User: The target is the LPS export ABC transporter periplasmic protein LptC, from Gammaproteobacteria.

Target sequence: MFYRTFLVLFLAISFQSWSQEYEIKSEYVEINTRDNQVIYKGDVQFLSEQINFSSNKLVVDQKQEQFSAEGNPINISYIADGQQITGTSMKLELFQNVLSLSGNVQLITGNNKIASDSIVIKLNND

Starting minibinder: NKEEEKGKELIIVFRFPPGEKELSEEEIEEIVREFREKVEKAIKEGIKYVNVRLEGPILSSSKLNKLVQLLVEAYKEVVEEVEKKKQ

Predicted starting complex, target first:
């Protein structure tokens, strides 16, 4: 019963069954069904309404819907409370609406600069 | 479009030649069709895991995420269909 709706939505709405709409570009993609992961390598770009980042590698855990990125550095741009924040880190994890940055984290918002070994940010739904 | 089989794992490689800049809908459909056929054969022969590798400059295509999603879902559908027929 629910599978008939699933099939119809899958062709048209497979992008909508995820909690957020996004686009990923890279030079290499590996789909690993053993670990339920999709691995992107080479000039990786993640693009969405709330967050954009570029990295050397991105791993998407299909079961938990978790994104893990590595770069030297990762370039990050995100929106929080209606303000655009930009910066860099060496690692990034995105799980639900929680953005975790680590490794020489530097963020800029307006005239303010934040430097840290790690930062956890809760993104807005708005 | 090379295929490599190894024990309990099937490795499928799709390599795109230099110069191609975008995935066409026809290319996506053919890739997904070929993938479904290979996965179905592999699962019926007892292979448990599939590793798909996509390589080449065309992977900057705006349709890359669509292709990846179609391959992930095709794998799930084929596995489910084969398991249904065994019962």
């Amino acid at each position: 019963m629910f599978y008939r709706t699933f099939l119809v939505l899958f062709l048209a709405i497979s992008f909508q069954s995820w909690s957020q709409e996004y686009e990923i570009k890279s030079e290499y993609v590996e789909i690993n069904t053993r670990d339920n992961q999709v691995i992107y390598k080479g000039d990786v770009q993640f693009l969405s309404e709330q967050i954009n980042f570029s990295s050397n590698k991105l791993v998407v855990d299909q079961k938990q819907e978790q994104f893990s990125a590595e770069g030297n550095p990762i370039n990050i741009s995100y929106i929080a409370d209606g303000q655009q924040i930009t910066g860099t880190s060496m690692k990034l994890e995105l799980f639900q609406n929680v953005l975790s940055l680590s490794g020489n984290v530097q963020l800029i918002t307006g005239n303010n600069k934040i430097a840290s070994d790690s930062i956890v940010i809760k993104l807005n739904n708005d | 479009n090379k295929e490599e089989e190894k024990g309990k794992e099937l490795i499928i490689v799709f390599r795109f030649p230099p110069g191609e800049k975008e995935l066409s809908e026809e290319e996506i459909e053919e890739i997904v069709r070929e993938f479904r056929e290979k996965v179905e054969k592999a699962i019926k022969e007892g292979i448990k895991y599939v590793n798909v590798r996509l390589e080449g400059p065309i992977l900057s295509s705006s349709k890359l995420n669509k292709l990846v999603q179609l391959l992930v879902e095709a794998y799930k559908e084929v596995v489910e269909e084969v398991e249904k027929k065994k019962q």

Expert: Every structure and binding outcome here comes from computational prediction, not measurement.

User: Is the binder mutant with Leu59 to Trp and Gln69 to Pro predicted to bind less or more avidly than the starting design?

Expert: Less avidly, so the start remains the template, the best design so far. Either side chain at loop position 59 only grazes target Lys25 and Ser26. Pro69 loses the glutamine's contact with target Phe15, and the binder shifts. Proline may distort the second helix, though the substitutions are not tested separately.

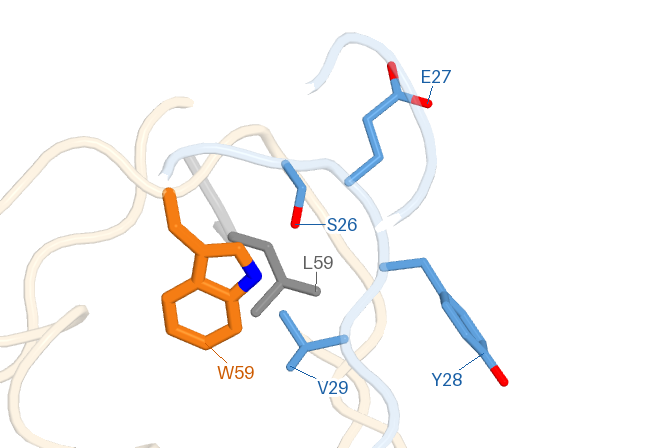
Leu59 to Trp, with the old side chain gray, the new one orange and target Ser26 through Val29 blue. The close-ups each come from a single predicted structure, whose polar contacts are dashed; only those that persist from model to model count as bonds in the text.

User: Do Val52 to Ile and Glu73 to Gln raise, lower or preserve predicted binding?

Expert: They raise it, and this mutant becomes the template. Ile52, on the binder's third strand, keeps valine's backbone hydrogen bonding and packing with target Ile31, while binder Gly56 gains backbone pairing with target Glu27. Position 73 makes no lasting contact either way. The slightly larger isoleucine may seat the strand better.

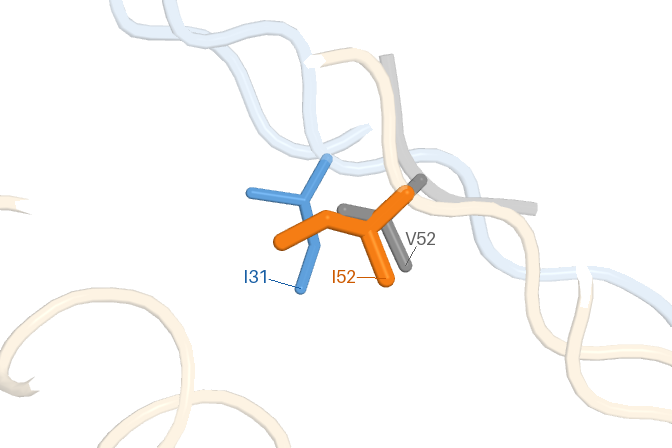
Val52 to Ile beside target Ile31.

User: With Val72 to Ile and Lys76 to Arg, is the binder expected to hold on as well as before?

Expert: Yes, and even better, so both carry forward. On the second helix, Val72 only brushes target Ile31, whereas Ile72 rests against it and target Gln62. Arg76 just reaches Gln62, where lysine has no stable contact. Fuller hydrophobic packing is a plausible reason.

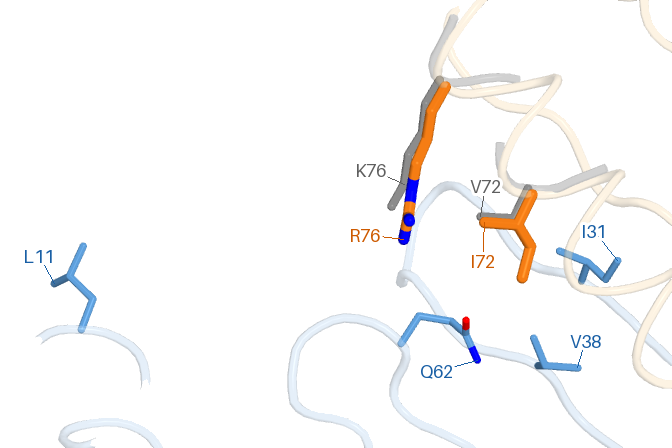
Val72 to Ile and Lys76 to Arg with target Ile31, Val38 and Gln62.

User: Do Lys8 to Asp and Asn65 to Thr make modelled binding less or more avid?

Expert: More avid, and both join the template. In the binder's loop, Asp8 forms a salt bridge with target Arg34, which the like-charged lysine hardly meets. On the helix, Thr65 trades asparagine's packing against target Tyr22 for a hydrogen bond to the backbone of target Ile24. Either could account for the gain.

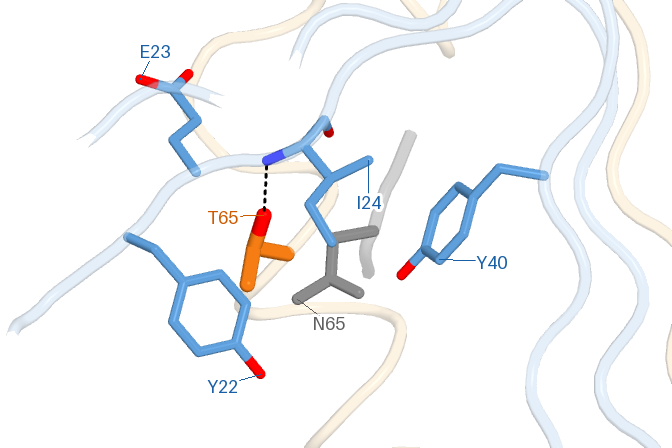
Asn65 to Thr among target Tyr22, Glu23, Ile24 and Tyr40.

User: Do Arg53 to Phe and Glu80 to Gln raise, lower or preserve computed affinity?

Expert: They lower it, so the template stays. On the strand, Phe53 keeps arginine's contact with target Tyr28 and also lies against target Glu30. Position 80 engages nothing on the target either way. Losing a positive charge beside that glutamate may outweigh the added packing.

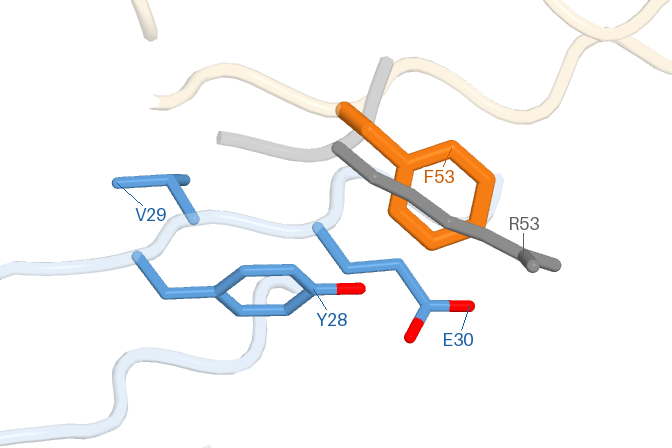
Arg53 to Phe opposite target Tyr28, Val29 and Glu30.

User: With Glu9 to Leu and Tyr49 to Glu, does the predicted hold stay as good?

Expert: No, it is far weaker, and neither is kept. Glu49 still lies against target Arg34 and adds a salt bridge, but Leu9 cannot make glutamate's bridge to that arginine, and binder Asp8 loses its own. Binder Val50 loses backbone pairing with target Thr33, and binder Asn51 its hydrogen bond to target Glu30. This end of the interface appears to loosen, despite a new hydrogen bond from binder Arg53 to target Tyr28.

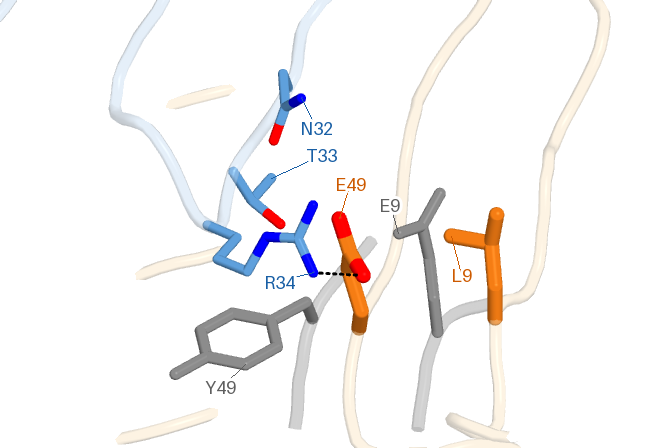
Tyr49 to Glu and Glu9 to Leu near target Asn32, Thr33 and Arg34.

User: Is the mutant with Ile52 to Tyr and Gln87 to Asp expected to bind less or more avidly?

Expert: Far less avidly, leaving the template unchanged. Tyr52 retains the backbone pairing and packing with target Ile31, and position 87 stays out of the interface, so the contacts do not explain the drop. The ring may be too bulky here.

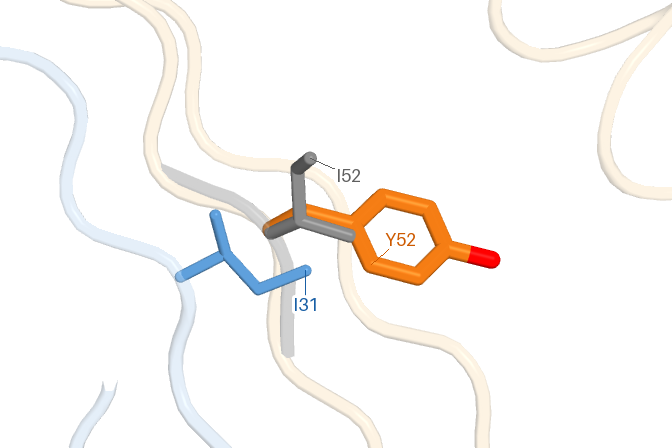
Ile52 to Tyr next to target Ile31.

User: What do Asn51 to His and Tyr75 to Asp do to predicted binding?

Expert: They lower it sharply and are dropped. In the template, Asn51 hydrogen bonds to target Glu30, and the helix's Tyr75 leans on target Thr33. The mutant cannot be placed reliably on the target, so its contacts, and which substitution matters, are unknown.

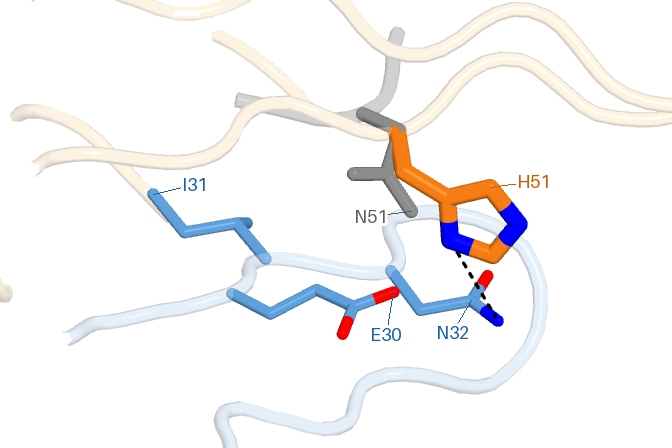
Asn51 to His with target Glu30, Ile31 and Asn32.

User: With Glu45 to Lys and Asn51 to Ile, does the modelled binder hold on as well?

Expert: Yes, about as well, and the template stands. Ile51 gives up the hydrogen bond to target Glu30 but packs against it and target Asn32. Binder Arg53 gains a salt bridge to Glu30 and a hydrogen bond to target Tyr28, perhaps compensating. Position 45, on the first helix, has no persistent target contact in either form.

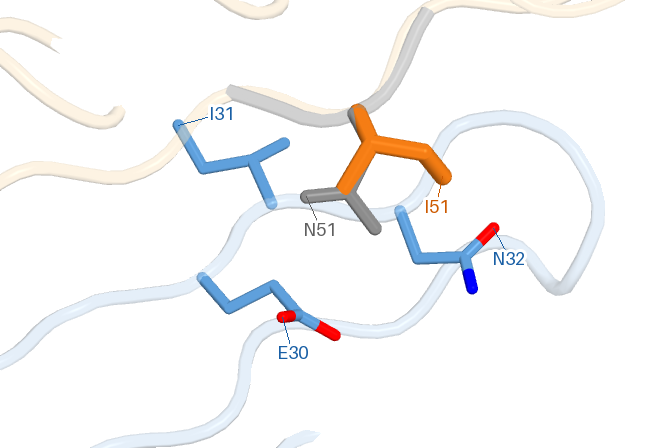
Asn51 to Ile facing target Glu30, Ile31 and Asn32.

User: Do Val68 to Ser and Arg76 to Ala make predicted binding less or more avid?

Expert: Far less avid, so neither carries forward. Val68 nestles against target Ile31 and Val38, whereas serine only skims target Val29, Ile31 and Tyr40. Ala76 loses light contacts with target Asn36 and Gln62, and binder Thr65 loses its bond to target Ile24. A small polar residue probably suits this hydrophobic patch poorly.

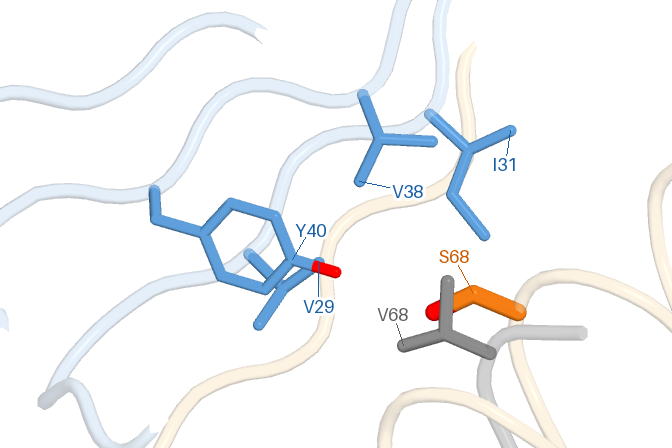
Val68 to Ser with target Val29, Ile31, Val38 and Tyr40.

User: Do Asp8 to Pro and Ile52 to Met raise, lower or preserve expected affinity?

Expert: They lower it greatly, and the template stays. Pro8 forfeits the salt bridge and scarcely reaches target Arg34, while Met52 keeps isoleucine's contacts with target Ile31. The lost charge is a likely cause, but methionine's shape may also matter.

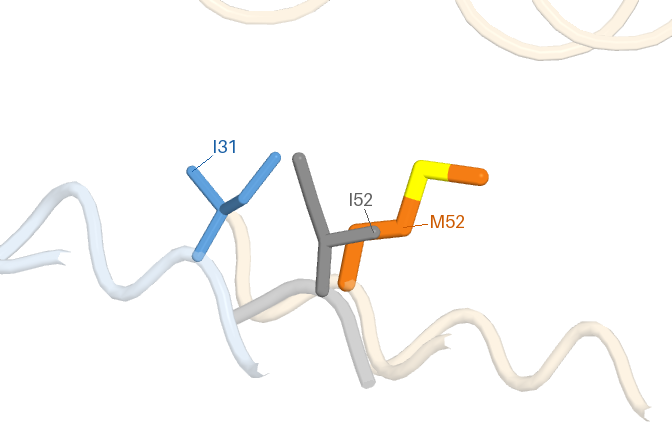
Ile52 to Met beside target Ile31, with the old binder overlaid on the new pose.

User: With Asn51 to Ala and Ser62 to His, is the predicted grip as good as before?

Expert: No, it is much weaker, and both are discarded. Ala51 loses the hydrogen bond and packing with target Glu30, merely brushing target Ile31 and Asn32. His62 makes a backbone hydrogen bond with target Glu23, which serine only grazes, and binder Arg53 gains a salt bridge to Glu30. Since isoleucine is tolerated at 51, lost packing may matter more than the lost bond, though His62 could share the blame.

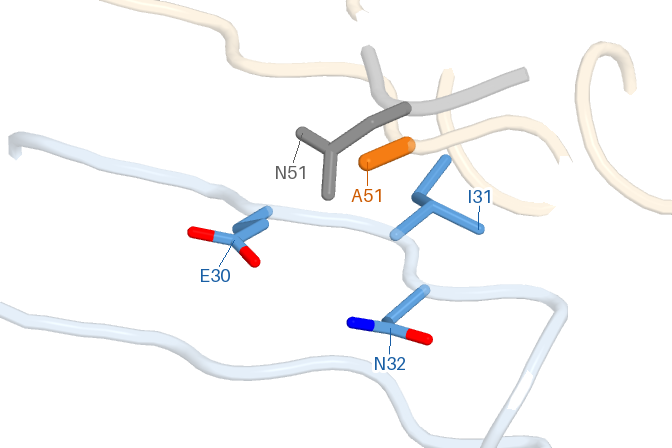
Asn51 to Ala opposite target Glu30, Ile31 and Asn32.

User: Is the mutant with Glu45 to Gly and Leu64 to Gln predicted to bind less or more avidly?

Expert: More avidly, and it becomes the template. On the second helix, Gln64 exchanges leucine's contact with target Val29 for packing against target Lys25 and hydrogen bonds to target Ser26, including its backbone. Position 45 remains uninvolved with the target, which suggests the gain comes from an amide meeting this polar stretch.

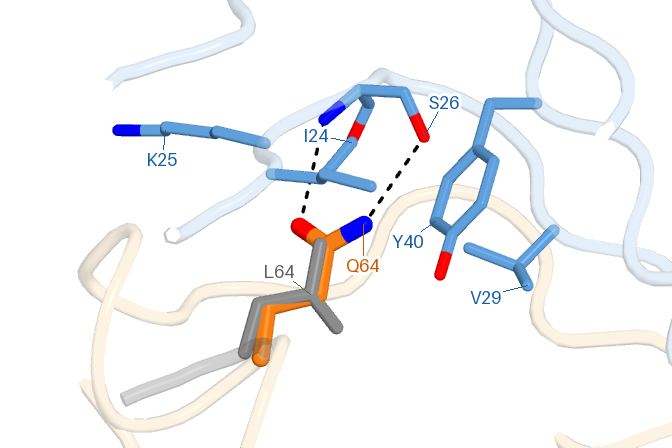
Leu64 to Gln among target Lys25, Ser26 and Val29.

User: Do Thr65 to Tyr and Glu80 to Gln raise, lower or preserve modelled binding?

Expert: They lower it and are not kept. Tyr65 packs and hydrogen bonds with target Tyr22, abandoning threonine's contacts with target Glu23 and Ile24. Binder Gln64 also loses its bond to the backbone of target Ser26. Those backbone bonds seem more valuable, although Gln80, still without a target partner, cannot be excluded.

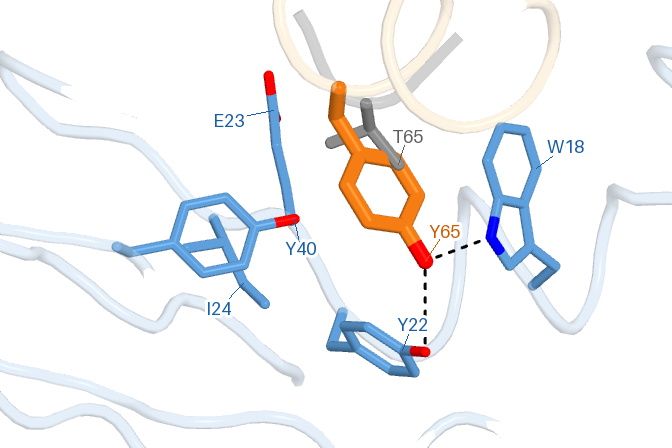
Thr65 to Tyr near target Tyr22, Glu23 and Ile24, with the old binder overlaid on the new pose.

User: With Arg36 to Tyr and Glu80 to Asp, is the binder expected to hold on as well?

Expert: Yes, about equally, so the template is unchanged. Neither helical position contacts the target consistently, before or after, which fits the outcome.

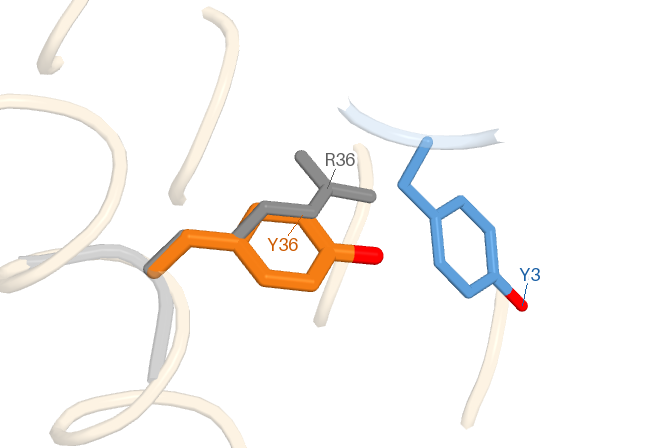
Arg36 to Tyr and target Tyr3, with the old binder overlaid on the new pose.

User: Do Tyr49 to Asp and Glu80 to Asp make computed binding less or more avid?

Expert: Less avid, and the template stays. Asp49 keeps the packing with target Arg34 and adds a salt bridge, but binder Glu9 loses its own. Asp80 makes no lasting contact and is tolerated in the previous mutant, pointing to position 49, where an acid may compete for the arginine.

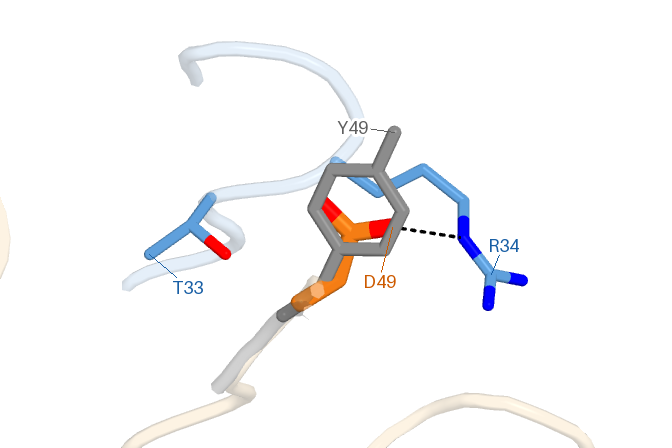
Tyr49 to Asp beside target Thr33 and Arg34.

User: Do Val50 to Met and Glu81 to Asp raise, lower or preserve predicted binding?

Expert: They roughly preserve it, and neither is adopted. Like valine, Met50 bonds to target Thr33 through its backbone, which may explain the tolerance. Position 81 stays outside the interface, and binder Arg53 gains a salt bridge to target Glu30 without evident benefit.

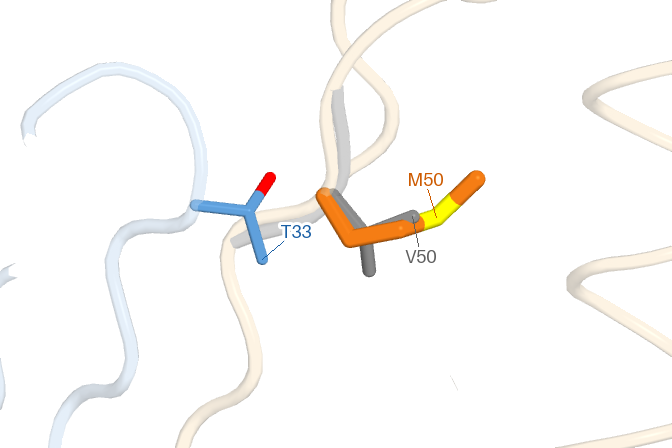
Val50 to Met near target Thr33, with the old binder overlaid on the new pose.

User: Which design is best overall?

Expert: The template carrying Lys8 to Asp, Glu45 to Gly, Val52 to Ile, Leu64 to Gln, Asn65 to Thr, Val72 to Ile, Glu73 to Gln and Lys76 to Arg. It is predicted to bind far better than the start, with a confidently modelled interface.

Final sequence: NKEEEKGDELIIVFRFPPGEKELSEEEIEEIVREFREKVEKAIKGGIKYVNIRLEGPILSSSKQTKLVQLLIQAYREVVEEVEKKKQ

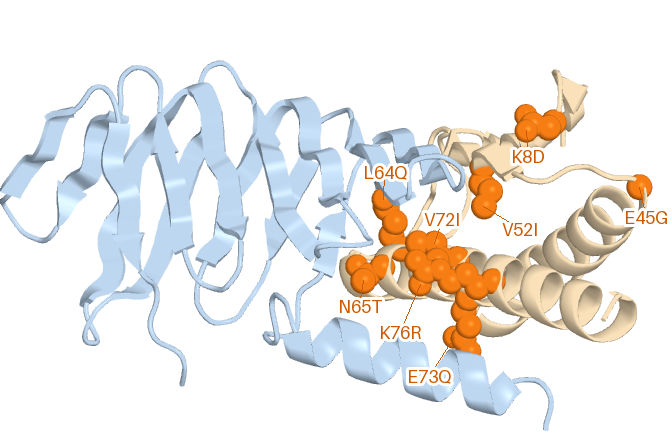
The final complex, with the target pale blue, the binder pale orange and side chains that differ from the start as orange spheres.

User: What does this target want from a binder?

Expert: The predictions favor a binder strand whose backbone, from Val50 through Gly56, pairs with the target's from Thr33 back to Glu27. Along it, they favor isoleucine at 52, a side chain at 51 that packs against target Glu30, such as asparagine or isoleucine, and arginine at 53.

On the binder's helix, they favor hydrophobic Val68, Leu71 and Ile72 around target Ile31, Tyr75 against target Thr33, and polar Gln64 and Thr65 bonding to the target backbone at Ser26 and Ile24. Target Arg34 appears best served by acids at binder positions 8 and 9, with Tyr49 alongside.

In the binder, they argue against proline in the contacting helix, acids at 49, aromatic rings at 52, 53 or 65, and shrinking 51 or 68. Because the substitutions come in pairs, each single-position preference remains an inference.